# Side-chain swaps in a minibinder against a Melioribacter TetR-family regulator

Target, a TetR-family transcriptional regulator from Melioribacter (possibly one domain of it): MPRTKEQNEQIRARTKQLIIDKALALFSEKGFAATTVDDIAGSAGISKGLIYNYFDSKEAILDTLWSEVYKIAETIDAELKNLKSPYDKIRYFINFTFDFLVKNENFWKLYVSIALQPNMLKKTEHITFEISRKMMPKAFEIFKEAGFKNPTEEAYFFSTSLDGIALNYFFDKKNFPLDKMHKFLLDYYSEKSIRKRNRN

Starting binder, 74 residues: MSDAEKLFMRMYALMQLAFEAQESPDPEPYRGELERGMREAEREIAENPKISDADRFGLRWYLGKVERQFRYVF

Predicted starting complex, target first:
Amino acid sequence: MPRTKEQNEQIRARTKQLIIDKALALFSEKGFAATTVDDIAGSAGISKGLIYNYFDSKEAILDTLWSEVYKIAETIDAELKNLKSPYDKIRYFINFTFDFLVKNENFWKLYVSIALQPNMLKKTEHITFEISRKMMPKAFEIFKEAGFKNPTEEAYFFSTSLDGIALNYFFDKKNFPLDKMHKFLLDYYSEKSIRKRNRN
Amino acid sequence: MSDAEKLFMRMYALMQLAFEAQESPDPEPYRGELERGMREAEREIAENPKISDADRFGLRWYLGKVERQFRYVF
């Protein structure tokens, strides 16, 4: 029996995702520049020609990876809009970040490797632009609403703390105390803890 | 577009100019425009009353990235 249009679209979507996953793993392990379409095809167990049915180049695969970052940002924005308490928004973002870090290790490895290479900063610039325009002002407002006297400094401390945790976990997954740091941040930014600090 | 959004887009254009300078065999022709653009952005962030404090935070953060790229090139 012939496949339906929906079944064909599902097969195509799964094949496209396989290519993206294998490319991400290779980019994160041997670097973007050193990775070839032949490498990706070999890793995915498909022909180079089949890859070109989905992507014009490895750069097109990288662009698709970055478009997934925008979808993640939209998910965060939608969830934050459904939360009324600034403390709930902070807790949500902490939980999301720790879940994302664990589930998307290769993404973090690739992002860090590109961001730390000055000749490669262009590849992450559009993420930097969106963070500056959308995420940073929202972070300021959340900390202001939570009653922090210095929302700018608190937003910096919060964001750099998460970046530092992610980076150190990434460098030493075996020994870095990720679960303990997760619990530490949840307690440090609990409503009770924030209110206590803001009274003093 | 708000004044904050206009300024974000102006600094985005500066960032693209910095990337162009990075790829140029001679980046010096780009220096003046980048320096003027960054100074003008810094002044507007500090002085434009239509820009909210939340947007000032995002704008200053992004200006820092443009300045980092400038220092890498020059």

The site was a helical surface of the target, made up of residues between Pro118 and Tyr156, and the binder faced it with helices 1 and 3. Each design was made from the best one so far, called the template, and compared with it. All structures and binding effects described here were computed, and none was measured at the bench.

## 1. Met15Gln/Gln16Asn

Met15Gln/Gln16Asn was likely a major setback for binding. In binder helix 1, Met15 had rested against target Glu125, which Gln16 only grazed. The new design could not be placed reliably on the target, so its contacts were unknown. Losing methionine's nonpolar surface may have hurt, as may asparagine's poor fit to helices, but the effects could not be separated. The starting binder remained the template.

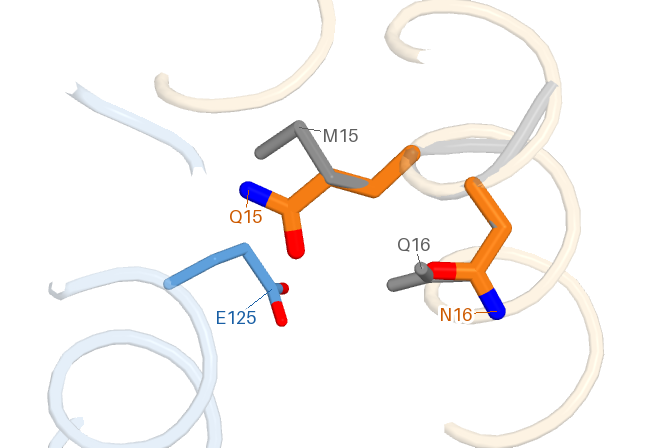
Met15Gln/Gln16Asn laid onto the template's pose near target Glu125, with old side chains in gray, new ones in orange and target residues in blue. In every panel, a dashed line is a polar contact in that particular model; the discussion ignores those that don't recur across predictions.

## 2. Tyr12Gln

The predicted effect of Tyr12Gln was much weaker binding. Tyr12, in binder helix 1, had lain across target Glu125 and Phe129, and with glutamine there the model found no convincing arrangement for the complex. A flexible amide was probably a poor substitute for a broad ring beside the target's phenylalanine. Tyr12 stayed.

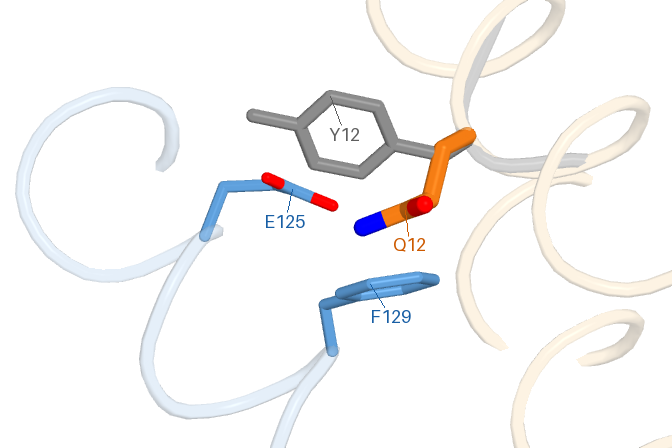
Tyr12Gln laid onto the template's pose, with target Glu125 and Phe129.

## 3. Glu23Gln

With Glu23Gln, the binder was predicted to hold the target far less avidly. Glu23 of binder helix 1 had formed a salt bridge with target Lys122, and the swap left the binding mode uncertain. Glutamine has nearly the same shape as glutamate but no charge, which suggested that the charge itself mattered. The template kept Glu23.

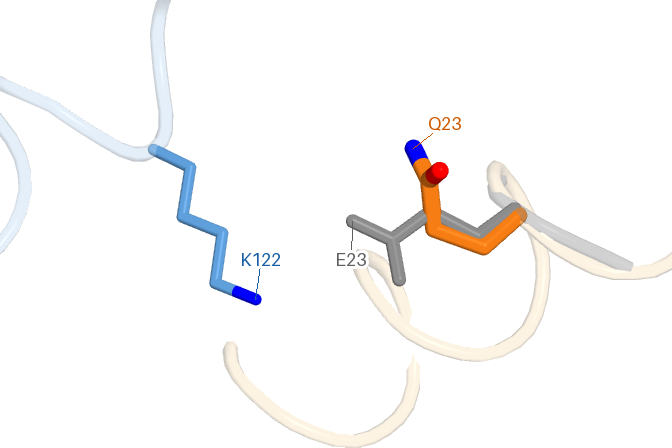
Glu23Gln laid onto the template's pose, with target Lys122.

## 4. Phe8Leu/Met15Val

With Phe8Leu/Met15Val installed, the design proved a far inferior binder in the prediction. In binder helix 1, Phe8 had sat against target Phe129, Ser132 and Arg133, and Met15 against Glu125. No dependable model of the new complex emerged. Both replacements were still hydrophobic but smaller, so lost reach was a plausible cause, though neither could be blamed individually. Both were dropped.

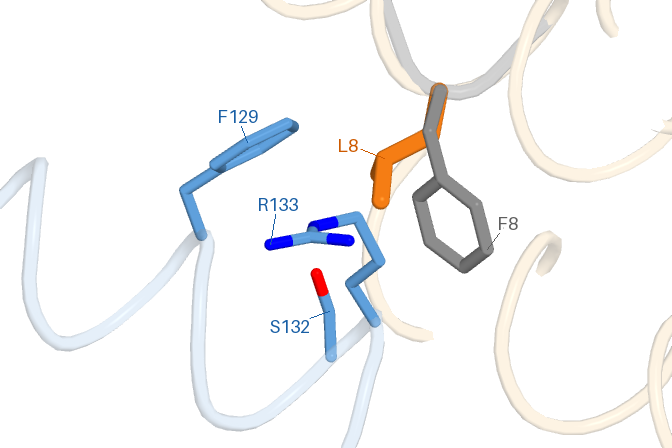
Phe8Leu laid onto the template's pose, with target Phe129, Ser132 and Arg133.

## 5. Tyr62Thr

Tyr62Thr, when placed in the template, shifted predicted binding unfavorably. From binder helix 3, Tyr62 had hydrogen-bonded to target Glu125 and pressed against that residue, Thr128, Phe129 and Ser132. Threonine kept only the Phe129 contact. Binder Phe8 and Met9 also lost touch with Phe129, while Met15 gained it. Threonine has a hydroxyl too, but was apparently too short to reach Glu125 or fill the space left by the ring. Tyr62 was retained.

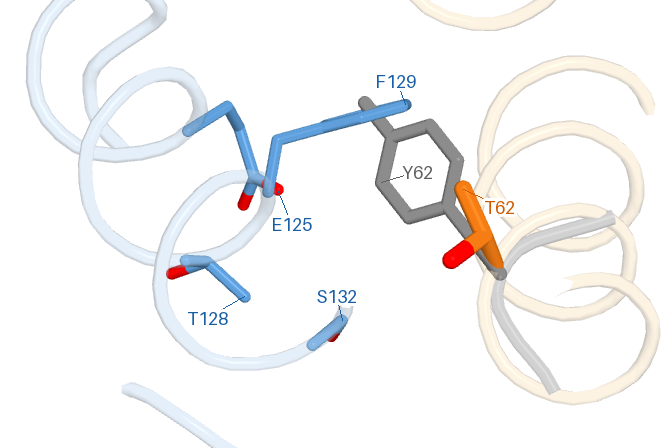
Tyr62Thr with target Glu125, Thr128, Phe129 and Ser132.

## 6. Ala54Val

Where Ala54Val was made, computed affinity fell steeply. Ala54, in binder helix 3, had nestled among target Pro137, Phe140 and Glu141, and the valine design had no trustworthy placement. The space probably fitted a methyl group and little more, so a side chain branching close to the backbone would have pushed the helices apart. Ala54 stayed.

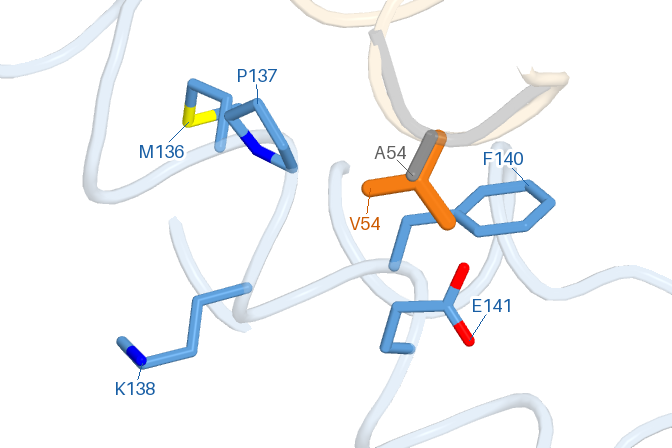
Ala54Val laid onto the template's pose, with target residues including Pro137, Phe140 and Glu141.

## 7. Asp53Ser/Gly58Phe

Asp53Ser/Gly58Phe was likely a severe setback for binding. In binder helix 3, Asp53 had leaned on target Phe140, while Gly58 just brushed Ser132, Met136 and Pro137. The new complex could not be modelled with confidence. Glycine's faint contacts may have reflected a close approach with no room for a ring, although the Asp53 swap could also have contributed. Neither was carried forward.

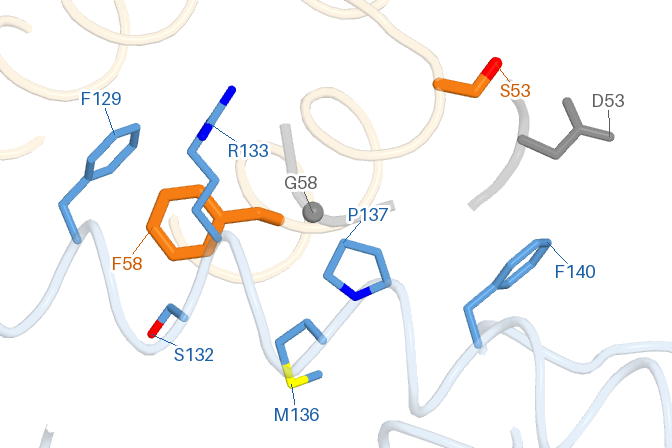
Asp53Ser/Gly58Phe with target Phe129, Ser132, Arg133, Met136, Pro137 and Phe140.

## 8. Met9Tyr

The expected effect of Met9Tyr was binding neither stronger nor weaker. At this position in binder helix 1, tyrosine met target Phe129 just as methionine had. Binder Glu5 also gained a salt bridge with target Arg133, without evident benefit. Either large side chain seemed able to cover this part of Phe129, and the template kept Met9.

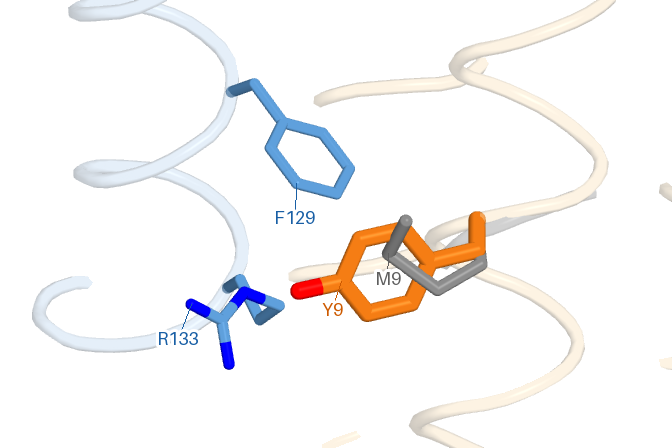
Met9Tyr with target Phe129 and Arg133.

## 9. Phe8Tyr

With Phe8Tyr, the binder was predicted to hold the target more avidly. The ring in binder helix 1 kept its contacts with target Phe129, Ser132 and Arg133, and the added hydroxyl formed a hydrogen bond to the backbone of Ser132. Gaining a polar anchor without giving up aromatic packing probably explained the improvement. This design became the template.

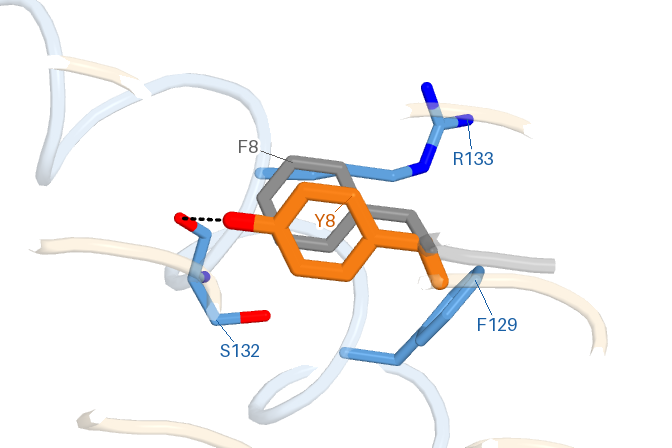
Phe8Tyr with target Phe129, Ser132 and Arg133.

## 10. Lys65Arg

With Lys65Arg installed, the design came out as a roughly equivalent binder in the prediction. Lysine and arginine both reached from binder helix 3 to lie against target Thr128. The swap preserved a long, positively charged side chain and found no new partner, which fitted the unchanged outcome. Lys65 stayed in the template.

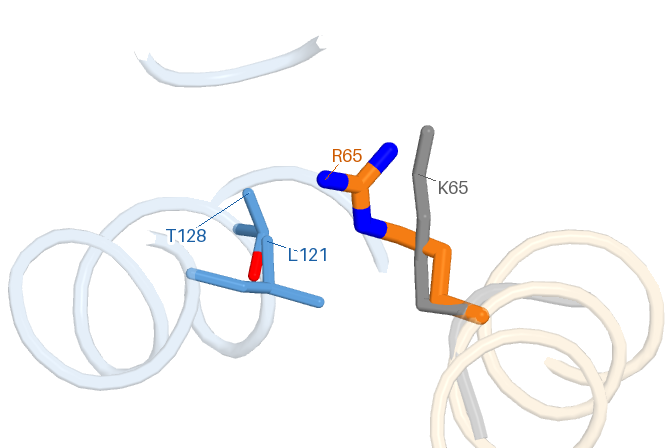
Lys65Arg with target Leu121 and Thr128.

## 11. Gln22Met

Gln22Met, when placed in the template, left predicted binding about where it was. Gln22 of binder helix 1 had skimmed target Asn119, and methionine made similarly slight contact with Pro118 and Asn119. The position probably lay too far out on the rim for a hydrophobic side chain to bury much surface. The swap was not kept.

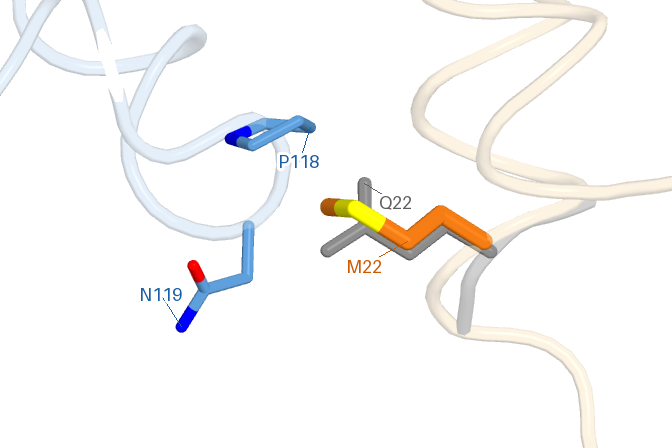
Gln22Met with target Pro118 and Asn119.

## 12. Ala54Ile/Arg68Glu

Where Ala54Ile/Arg68Glu was made, computed affinity dropped sharply. In binder helix 3, Ala54 had fitted against target Pro137, Phe140 and Glu141, and Arg68 had hydrogen-bonded to the backbone of Ala115. The prediction settled on no credible complex. Isoleucine plausibly crowded the same spot as valine in design 6, but glutamate also reversed a charge and removed a hydrogen-bond donor, so the cause remained open. Both swaps were discarded.

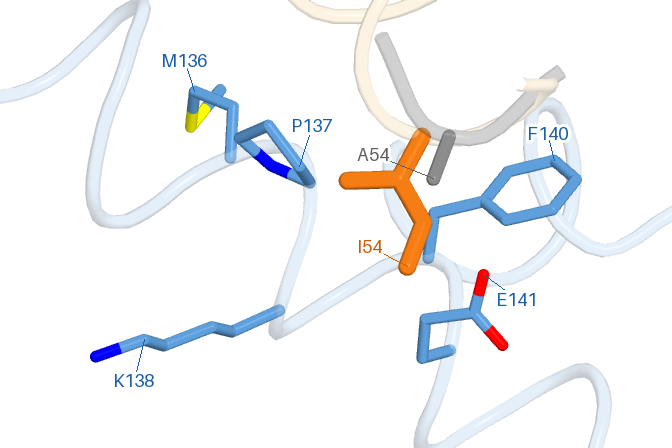
Ala54Ile laid onto the template's pose, with target residues including Pro137, Phe140 and Glu141.

## 13. Glu5Tyr/Asp53Leu

Glu5Tyr/Asp53Leu was likely a large step backward for binding. In this template, Glu5 of binder helix 1 had a salt bridge to target Arg133, and Asp53 of helix 3 touched Phe140. The new design's position on the target was unresolved. The swaps removed acidic groups, one of them engaged in an ion pair, but their separate costs were unknown. The template was unchanged.

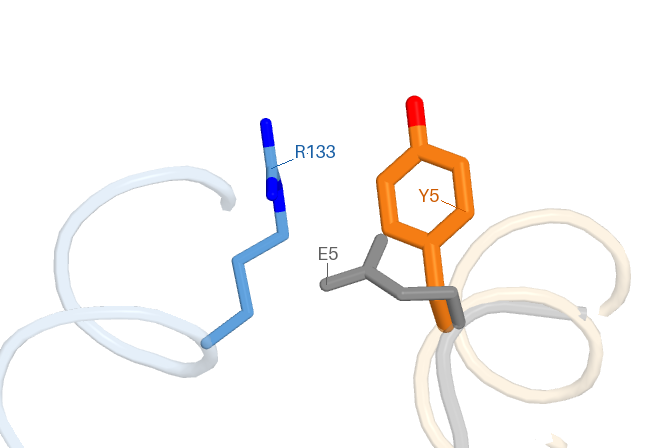
Glu5Tyr laid onto the template's pose, with target Arg133.

## 14. Tyr8Trp/Tyr72Phe

The predicted effect of Tyr8Trp/Tyr72Phe was stronger binding. In binder helix 1, Trp8 still covered target Phe129, Ser132 and Arg133, but lacked tyrosine's backbone hydrogen bond. In helix 3, Phe72 touched target Pro118 and Asn119, whereas Tyr72 in the template had touched only Pro118.

Other binder contacts shifted too. Lys65 gained a salt bridge with target Glu125 and Gln69 a hydrogen bond to the Pro118 backbone, while Tyr62 left Ser132 and Arg68 lost its bond to Ala115. The binder may have settled into a slightly better fit, though this comparison could not assign credit to either swap. Both entered the template.

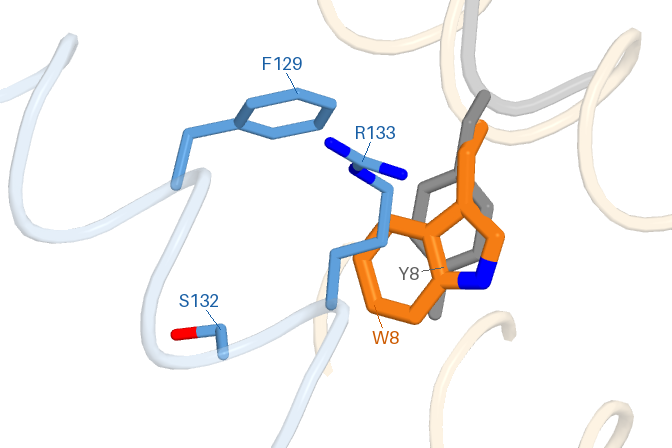
Tyr8Trp with target Phe129, Ser132 and Arg133.

## 15. Asp53Pro

With Asp53Pro, the binder was predicted to hold the target less avidly. Proline met target Phe140 as aspartate had, so the local contact did not explain the decline. Farther along binder helix 3, Lys65 lost its salt bridge to target Glu125, and Gln69 lost its bond to the Pro118 backbone. Proline's rigid ring may have altered how the helix lay. Asp53 stayed.

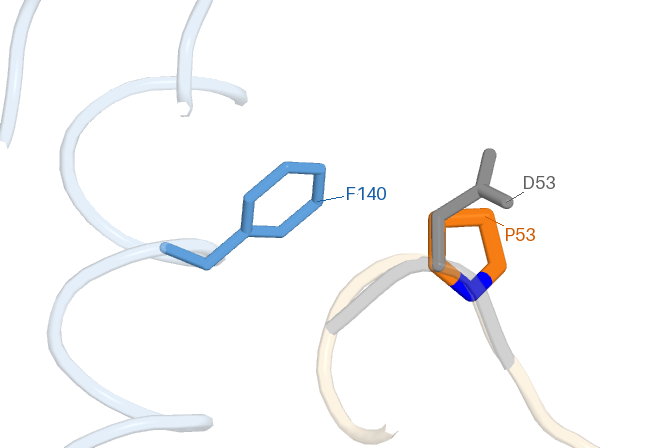
Asp53Pro with target Phe140.

## 16. Lys65Arg

With Lys65Arg installed in this later template, the design proved a superior binder in the prediction. Lys65 of binder helix 3 now had a salt bridge to target Glu125, and arginine kept that bridge while adding contact with Thr128. The same swap had been neutral in design 10, where neither side chain made the bridge. Arginine's longer reach and broad charged tip seemed to pay off once it could engage both partners. Arg65 joined the template.

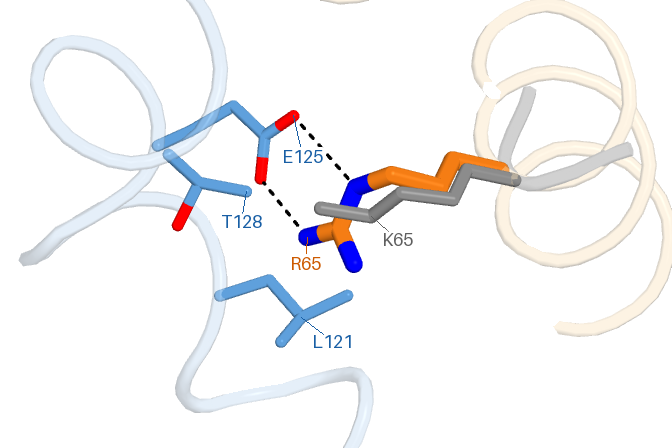
Lys65Arg with target Leu121, Glu125 and Thr128.

## 17. Trp8Tyr

Trp8Tyr, when placed in the template, shifted predicted binding strongly for the worse. Tyrosine in binder helix 1 kept the contacts with target Phe129, Ser132 and Arg133 and restored the hydrogen bond to the Ser132 backbone. Binder Trp61 gained contact with Thr128, and Tyr62 with Ser132. However, Tyr12 lost target His126, Glu23 lay less closely against Lys122, and Arg65 lost its salt bridge to Glu125.

Tyrosine had improved on phenylalanine in design 9, but here the larger indole appeared to support a better overall fit, worth more than the hydrogen bond. This swap isolated a benefit of Trp8, at least alongside Arg65 and Phe72, and tryptophan was retained.

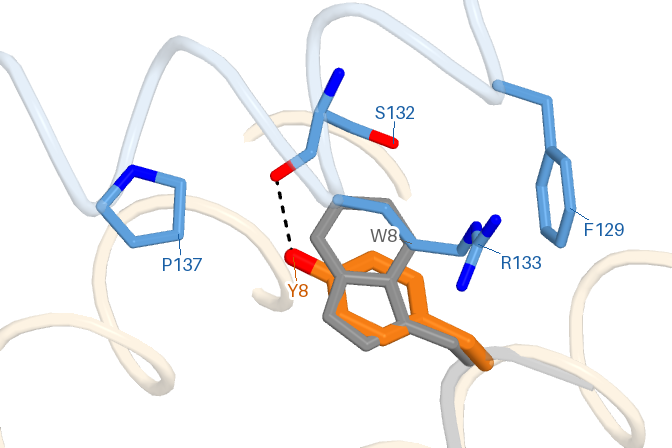
Trp8Tyr with target Phe129, Ser132, Arg133 and Pro137.

## The resulting binder

Design 16 was the best overall. It differed from the start by Phe8Trp/Lys65Arg/Tyr72Phe, had a confidently modelled interface and was predicted to bind far better.

Its sequence: MSDAEKLWMRMYALMQLAFEAQESPDPEPYRGELERGMREAEREIAENPKISDADRFGLRWYLGRVERQFRFVF

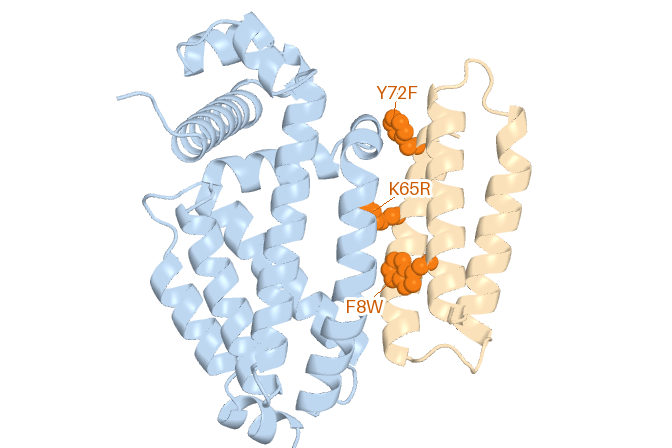
The whole final complex, with the target in pale blue, the binder in pale orange and side chains that differ from the start as orange spheres.

## What the predictions favored

Around target Phe129, the predictions favored large aromatic side chains: tryptophan at binder position 8, and tyrosine at 12 and at 62, where the hydroxyl also bonded to target Glu125. Position 9 accepted methionine or tyrosine. Complementary charges were favored as well, with binder Glu23 opposite target Lys122 and, in the later template, Arg65 opposite Glu125.

Binder Phe19 lay against target Leu121, Lys122 and Glu125, while Phe57 and Trp61 covered the patch around target Met136 and Tyr156, although none of these was varied. Binder Phe72 and Gln69 met the target at Pro118, but their separate value was untested.

The predictions argued for keeping alanine at binder position 54 and against branched bulk there, as well as against shrinking the aromatics, neutralizing Glu23 or putting proline at 53. Paired swaps also advised caution about replacing Met15 or enlarging Gly58. A new hydrogen bond appeared worthwhile only when the rest of the interface kept its fit.